# A nanobody against a bacterial Hpt domain-containing protein

This site on a bacterial Hpt domain-containing protein posed a problem of mixed chemistry: acidic side chains, nonpolar helical surface and polar groups all had to be accommodated by the loops of one nanobody. All structures and binding effects described here were computed, not measured.

Target sequence: MSEEKIVVHIDIDLEDLIPGFLDNRQKDIRNLESALQENDFETLRSIGHNLKGVGGGYGFSGITEMGAEIEKGAKASDPESVSDNVKKLSHYLSSVEIIYDEV

Starting nanobody: QVQLVESGGGSAQPGGSLRLSCAVSGSGILILRVGWFRQAPGKQRELVARISRRGDKTNYADSVKGRFTISRDNGWNTVYLQSNSLKPEDSAVYYCNVLLENRATDRVGEYWGQGTQVTVSS

The predicted pose of the binder on its target:
């Protein structure tokens, strides 16, 4: 089993919100996959844009980066680029190990 | 629509007190981070005080410890900074900073107040 973990440092004050935050990211992946099937690039762009904001707000820089790439691919009408980054996001979420710190 | 309304700034004599308030309004908001910052002319904006989302932990800049107290009224999303024993070095524009999430839309935004001037005479 690959147990490569992606370590993320998150403000301990947010700890009780993190389960819901991660659940919402799984919903985002499902919505991105559905929008890809329909070639709905505006929906892909909108979700990518929101991922940038919510990633930055909670301190998940990886989510911010992949959201930016999804938004970029959507603006370019490039479904393969979007699909690749959705897969990266899904892997990221399954691989994160969160360390809570006071900031 | 999210709005921050700051109040309580003004002029004080050395040793005096001011109470700053920041009222955060908007429907369905969840505050993720809140604090007070200040910026004196020619200086970088610096953290003054932070209070945890749940209100049970505080953090202060060394320069204000023992003199300033941050508090929060969770029922009305209002953050206070009680600024006692003021010094000329405390003169700055004070900013409320709030990071919040709209619970209905899952959108996160960072908000700054317009700033309120605190002037302590020398």
């Amino acid at each position: 089993m690959s147990e490569e973990k992606i370590v993320v440092h998150i403000d301990i004050d947010l700890e009780d919100l993190i389960p819901g935050f991660l659940d919402n990211r799984q919903k985002d992946i499902r919505n991105l996959e559905s929008a890809l099937q329909e070639n709905d690039f505006e929906t892909l762009r909108s979700i990518g844009h929101n991922l940038k904001g919510v990633g930055g707000g909670y301190g998940f820089s990886g989510i911010t980066e992949m959201g930016a790439e999804i938004e970029k691919g959507a603006k370019a009408s490039d479904p393969e680029s979007v699909s690749d980054n959705v897969k990266k996001l899904s892997h990221y979420l399954s691989s994160v190990e969160i360390i809570y710190d006071e900031v | 629509q999210v709005q921050l309304v700051e109040s309580g700034g003004g002029s004080a004599q050395p040793g005096g007190s001011l109470r700053l308030s920041c009222a955060v309004s908007g429907s369905g908001i969840l505050i993720l981070r809140v604090g007070w910052f200040r910026q004196a002319p020619g200086k970088q904006r610096e953290l003054v005080a932070r209070i945890s989302r749940r209100g049970d932990k505080t953090n202060y800049a060394d320069s204000v410890k023992g003199r300033f107290t941050i508090s929060r009224d969770n029922g009305w999303n209002t953050v206070y900074l009680q600024s006692n024993s003021l010094k000329p070095e405390d003169s700055a524009v004070y900013y409320c900073n709030v990071l919040l999430e709209n619970r209905a839309t899952d959108r996160v935004g960072e908000y700054w107040g317009q700033g309120t001037q605190v002037t302590v005479s020398s």

Numbering runs sequentially along each chain, without an antibody scheme. Every mutation was made in the nanobody and compared with the baseline, the best design up to that point.

## 1. p.Val108Tyr

Val108 in CDR3 rested against target Gly53 and Val54. With tyrosine installed, the nanobody was predicted to be an inferior binder, and the baseline stood. No reliable pose emerged, perhaps because the ring was too bulky for so close an approach to the helix.

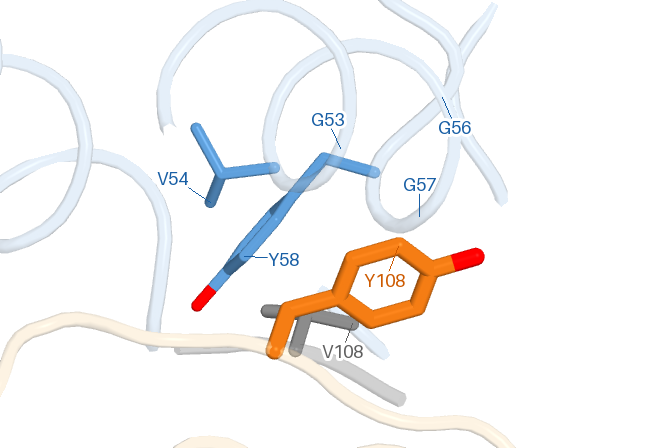
p.Val108Tyr near target Gly53, Val54 and Tyr58, with the old side chain gray, the new one orange and target residues blue. Only one of the repeated predictions is pictured each time, with dashes for its possible hydrogen bonds; only those that persist from model to model count as bonds in the text.

## 2. p.Leu32Ser

Leu32 in CDR1 lay against target Tyr58. Serine was expected to weaken the complex and was discarded. The variant could not be placed with confidence; a small polar side chain probably could not replace leucine's nonpolar contact.

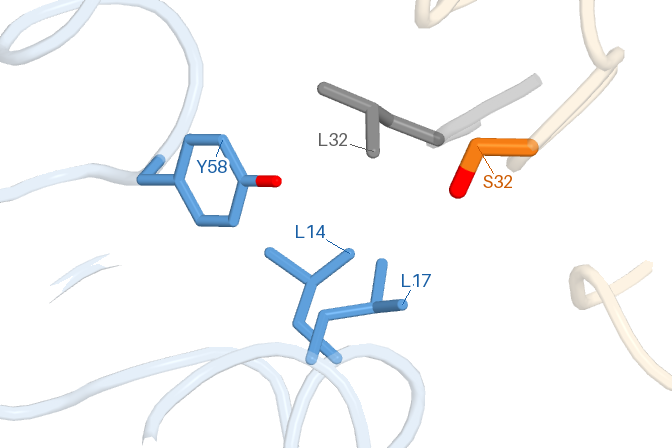
p.Leu32Ser, overlaid on the earlier pose, near target Leu14, Leu17 and Tyr58.

## 3. p.Arg54Asn

Arg54 in CDR2 formed a salt bridge with target Asp16. Taking on asparagine improved predicted binding, and this variant became the baseline.

Asn54 had no persistent contact, but the pose shifted. Binder Arg33 gained a salt bridge to target Asp11 and contact with Asp13, while binder Leu32 moved from target Tyr58 to Leu17. Binder Leu30 left Leu17, and the Arg53 backbone lost its hydrogen bond to Asp13. The benefit may have come from this rearrangement rather than from asparagine itself.

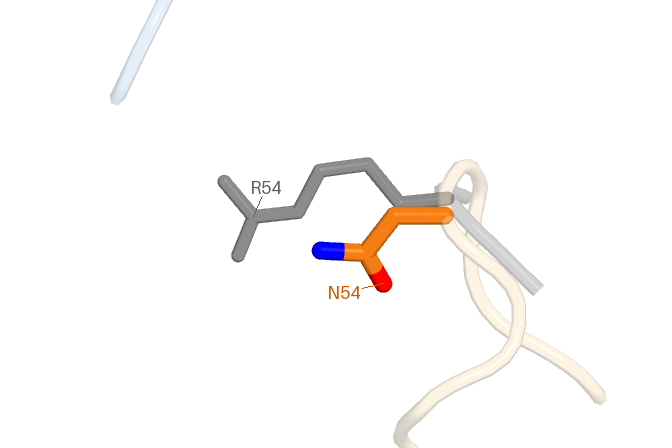
p.Arg54Asn, with the old binder overlaid on the new pose and no target residue close enough to draw.

## 4. p.Asp106Ile

Asp106 in CDR3 hydrogen-bonded to target Asn24 and paired with Arg25. Introducing isoleucine sharply lowered predicted binding, so aspartate stayed. No dependable pose was found, consistent with a hydrocarbon being unable to supply either polar interaction.

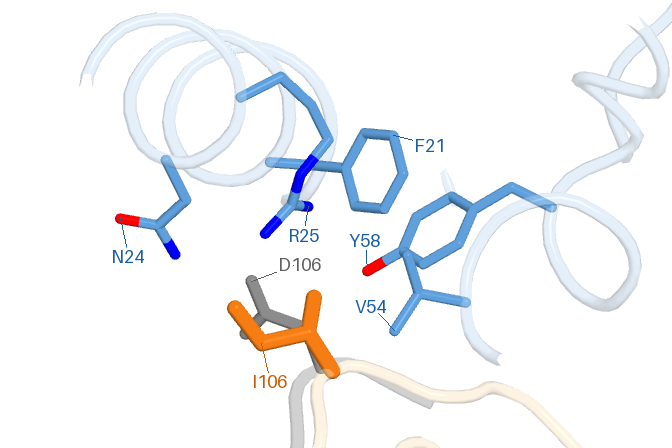
p.Asp106Ile, overlaid on the earlier pose, near target Phe21, Asn24 and Arg25.

## 5. p.Arg50Tyr

Arg50 in CDR2 hydrogen-bonded to the backbone of target Val103, the chain's last residue. When tyrosine was put in, modelled affinity fell steeply, and the mutation was rejected. The pose became uncertain. Arginine's reach and positive charge probably suited this acidic end of the target better than a neutral ring.

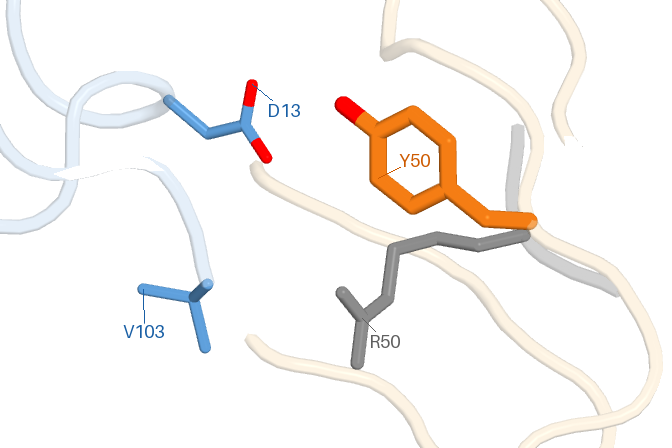
p.Arg50Tyr, overlaid on the earlier pose, near target Asp13 and Val103.

## 6. p.Ser52Arg

Ser52 in CDR2 only grazed target Asp13. The arginine variant was a keeper, predicted to bind far better, and became the baseline.

Arg52 lay along Asp13 and formed salt bridges with it and target Glu102. A long cation apparently reached carboxylates that serine could not, outweighing the loss of binder Arg33's nonpolar contact with Asp13 and binder Arg53's salt bridge to Asp16.

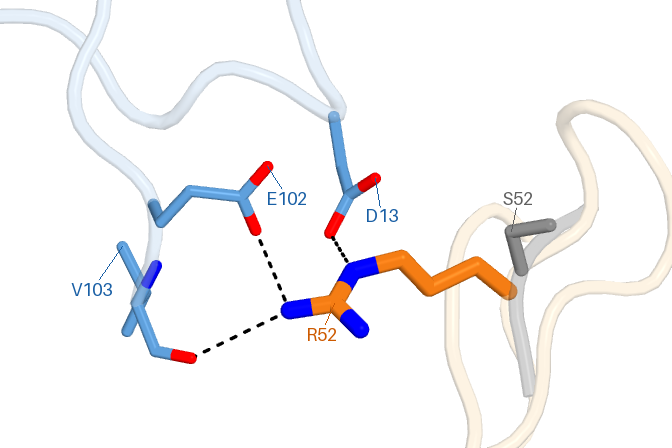
p.Ser52Arg near target Asp13, Glu102 and Val103.

## 7. p.Glu101Phe

Glu101 in CDR3 leaned on target Leu17. With phenylalanine installed, the nanobody was predicted to be a superior binder, and the mutation was carried forward.

Phe101 kept the Leu17 contact. Binder Asp106 gained a backbone hydrogen bond to target Tyr58, and binder Arg107 bonded to Asn50, although the binder's Leu32 left Leu17 and its Arg52 left Glu102. Removing a negative charge from beside a nonpolar residue plausibly explained the gain.

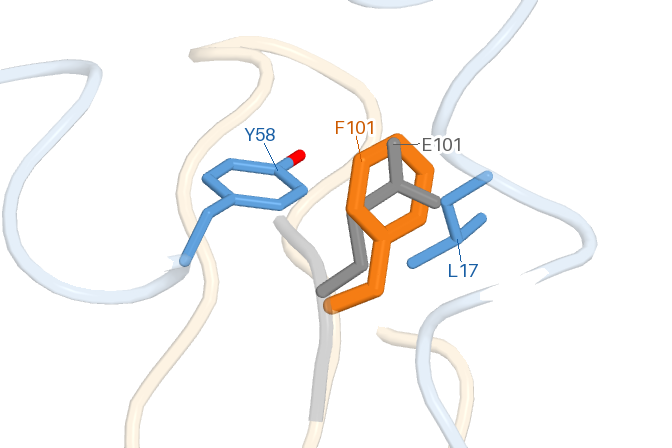
p.Glu101Phe near target Leu17 and Tyr58.

## 8. p.Asn54Arg

Asn54 had no lasting contact with the target. Restoring arginine was expected to leave the complex about as stable, so asparagine remained. Arg54 now touched target Ile12 and paired with Glu15, possibly too exposed a site to add much. The earlier advantage of asparagine thus seemed to depend on context.

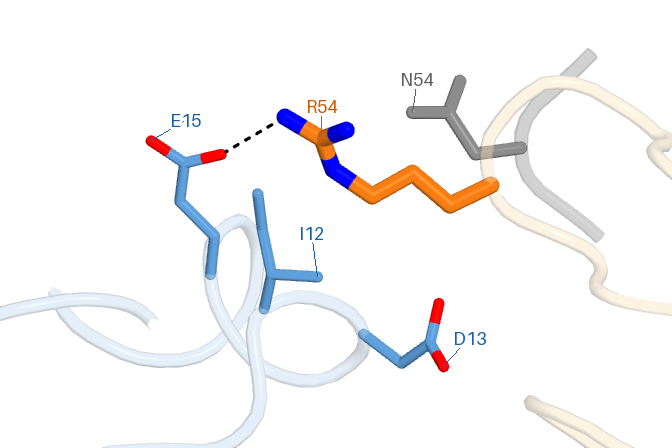
p.Asn54Arg near target Ile12, Asp13 and Glu15.

## 9. p.Thr105Val

Thr105 in CDR3 just brushed target Val54. Taking on valine brought a predicted loss of binding, and threonine was retained. Val105 made the same faint contact, but neighboring Asp106 lost its backbone hydrogen bond to target Tyr58. Threonine's hydroxyl may have helped shape the loop.

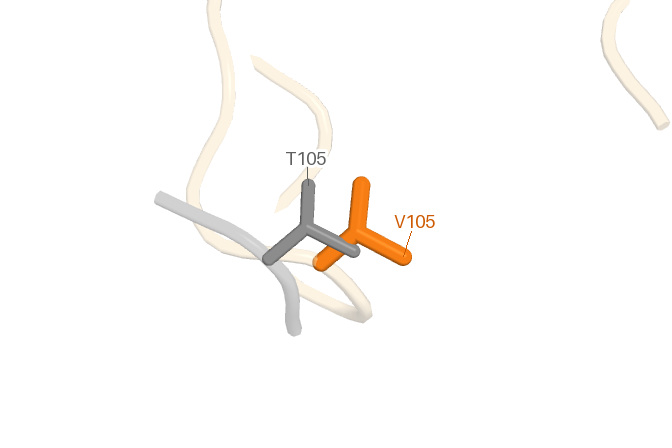
p.Thr105Val, with no target residue close enough to draw.

## 10. p.Arg33Tyr

Arg33 in CDR1 formed salt bridges with target Asp11 and Asp13 and touched Val103. Introducing tyrosine greatly lowered computed binding, leaving the baseline in place. Tyr33 merely rested against Asp13, and binder Leu99 lost target Leu14. The acidic cluster appeared to need a positive partner here.

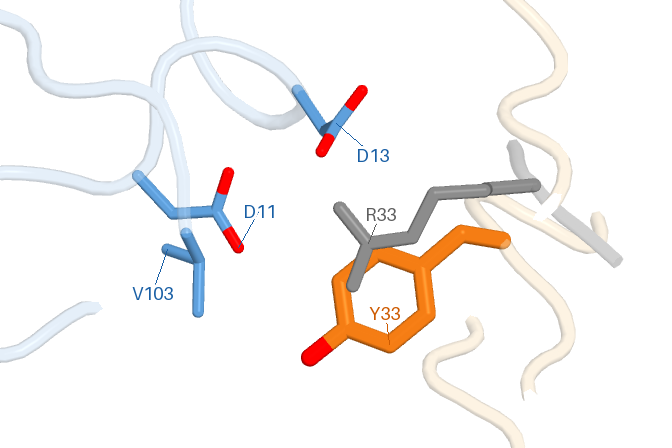
p.Arg33Tyr near target Asp11, Asp13 and Val103.

## 11. p.Phe101Gln

Phe101 sat against target Leu17. When glutamine replaced it, predicted affinity roughly held, and phenylalanine stayed.

Gln101 kept that contact and hydrogen-bonded to target Tyr58. Binder Leu32 and Asp106 picked up target Leu17 and Phe21, respectively, while binder Arg33 lost Val103 and Arg107 lost its bond to Asn50. Since both neutral residues served, shedding glutamate's charge probably mattered more than adding a ring.

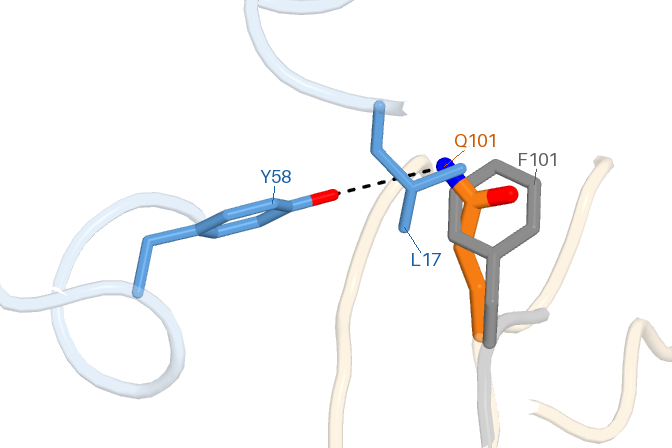
p.Phe101Gln near target Leu17 and Tyr58.

## 12. p.Thr58Lys

Binder Thr58 in CDR2 made no consistent target contact. The lysine variant offered no clear predicted gain or loss and was not adopted. Lys58 did not engage the target either, suggesting that positive charge needed a partner within reach to help.

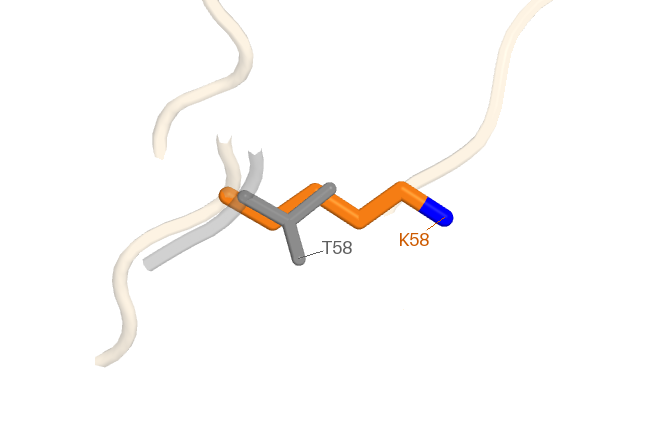
p.Thr58Lys, with no target residue close enough to draw.

## 13. p.Leu99Asn

Leu99 in CDR3 nestled against target Leu14. With asparagine installed, the nanobody was predicted to be a much poorer binder, and leucine was kept.

Asn99 found no stable partner. Binder Phe101 reached target Tyr58, but binder Arg33 and Arg50 lost their interactions with Val103. A short polar amide likely removed a hydrophobic anchor that also steadied those arginines.

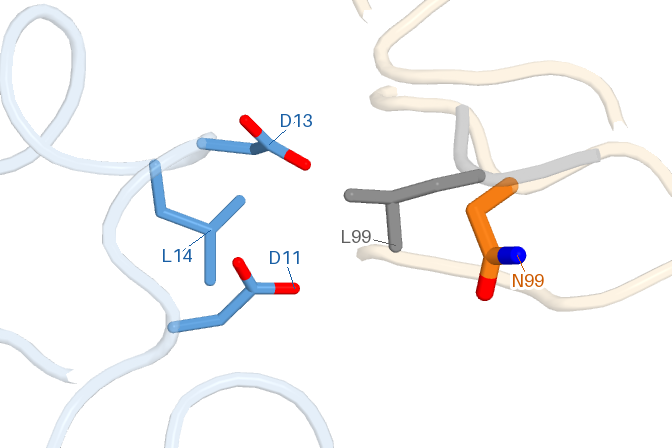
p.Leu99Asn near target Asp11, Asp13 and Leu14.

## 14. p.Thr105Ile

Thr105 lay in marginal contact with target Val54. Isoleucine was expected to weaken the complex and was set aside.

Ile105 held no regular contact. Binder Arg107 gained a hydrogen bond to the target Gly53 backbone, but binder Arg33 lost Val103, and Asp106 again lost its backbone bond to Tyr58. As with valine, replacing the hydroxyl with hydrocarbon may have disturbed the loop.

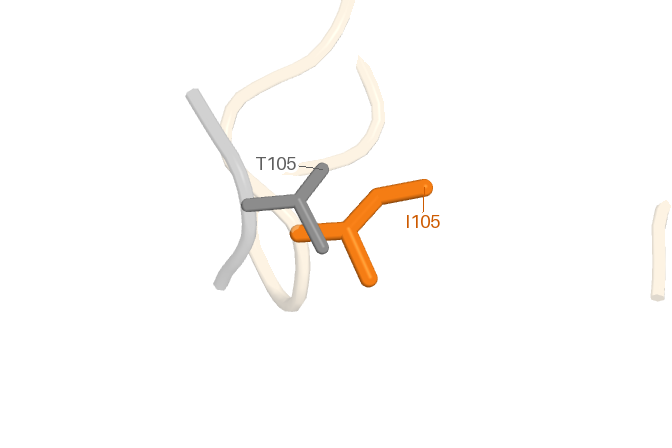
p.Thr105Ile, with no target residue close enough to draw.

## 15. p.Arg107Asn

Arg107 in CDR3 hydrogen-bonded to target Asn50 and stretched across Gly53 and Val54. Taking on asparagine caused a large predicted loss of binding, so arginine remained.

Asn107 retained only Val54. The binder's Arg33 also lost Val103, its Leu99 lost Leu14, and its Asp106 lost the backbone bond to Tyr58. Asparagine was probably too short to cover the helix and still reach Asn50.

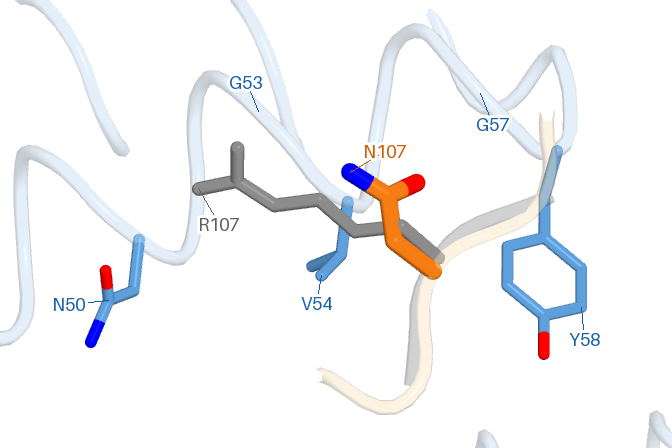
p.Arg107Asn near target Asn50, Gly53 and Val54.

## 16. p.Leu99Phe

Leu99 contacted target Leu14. Introducing phenylalanine left predicted binding essentially intact, and the baseline was unchanged. Phe99 touched both Leu14 and Asp11, while binder Leu32 regained target Leu17. Nonpolar character seemed to matter more here than exact shape.

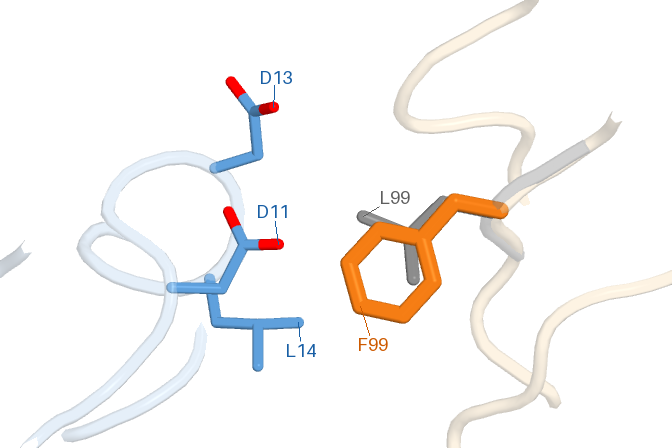
p.Leu99Phe near target Asp11, Asp13 and Leu14.

## What the target favored

The best design came from variant 7 and carried p.Ser52Arg, p.Arg54Asn and p.Glu101Phe. It was predicted to bind far better than the starting nanobody, with a confidently modelled interface.

Final nanobody: QVQLVESGGGSAQPGGSLRLSCAVSGSGILILRVGWFRQAPGKQRELVARIRRNGDKTNYADSVKGRFTISRDNGWNTVYLQSNSLKPEDSAVYYCNVLLFNRATDRVGEYWGQGTQVTVSS

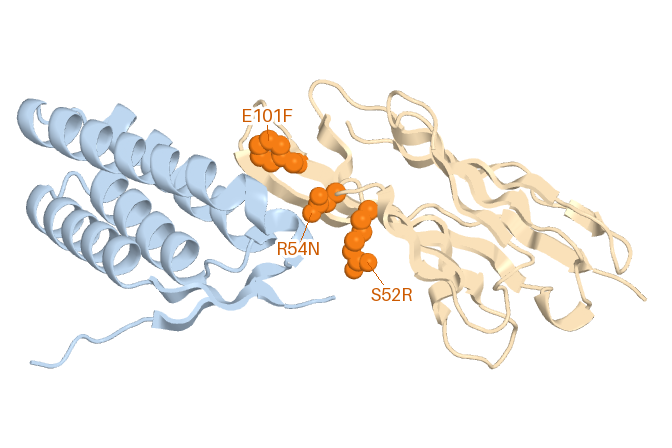
The final complex, with the target pale blue, the binder pale orange and side chains differing from the start as orange spheres.

The predictions favored arginines at binder positions 33, 50 and 52, facing target Asp11, Asp13 and Val103. Against the nonpolar surface, they favored leucine or phenylalanine at 99 for target Leu14, neutral phenylalanine or glutamine at 101 for Leu17, and compact Val108, which ended up against Leu14, Gly57 and Tyr58. Binder Asp106 complemented target Asn24 and Arg25, while the long Arg107 spanned Asn50, Gly53 and Val54.

The predictions argued against tyrosine at binder positions 33 and 50, asparagine at 99 and 107, glutamate at 101, and valine or isoleucine at 105. Isoleucine at 106 was also disfavored, as were serine at 32 and tyrosine at 108, the last two tested only in the starting design. Extra positive charge at 54 or 58 brought no predicted benefit once the acidic cluster was engaged.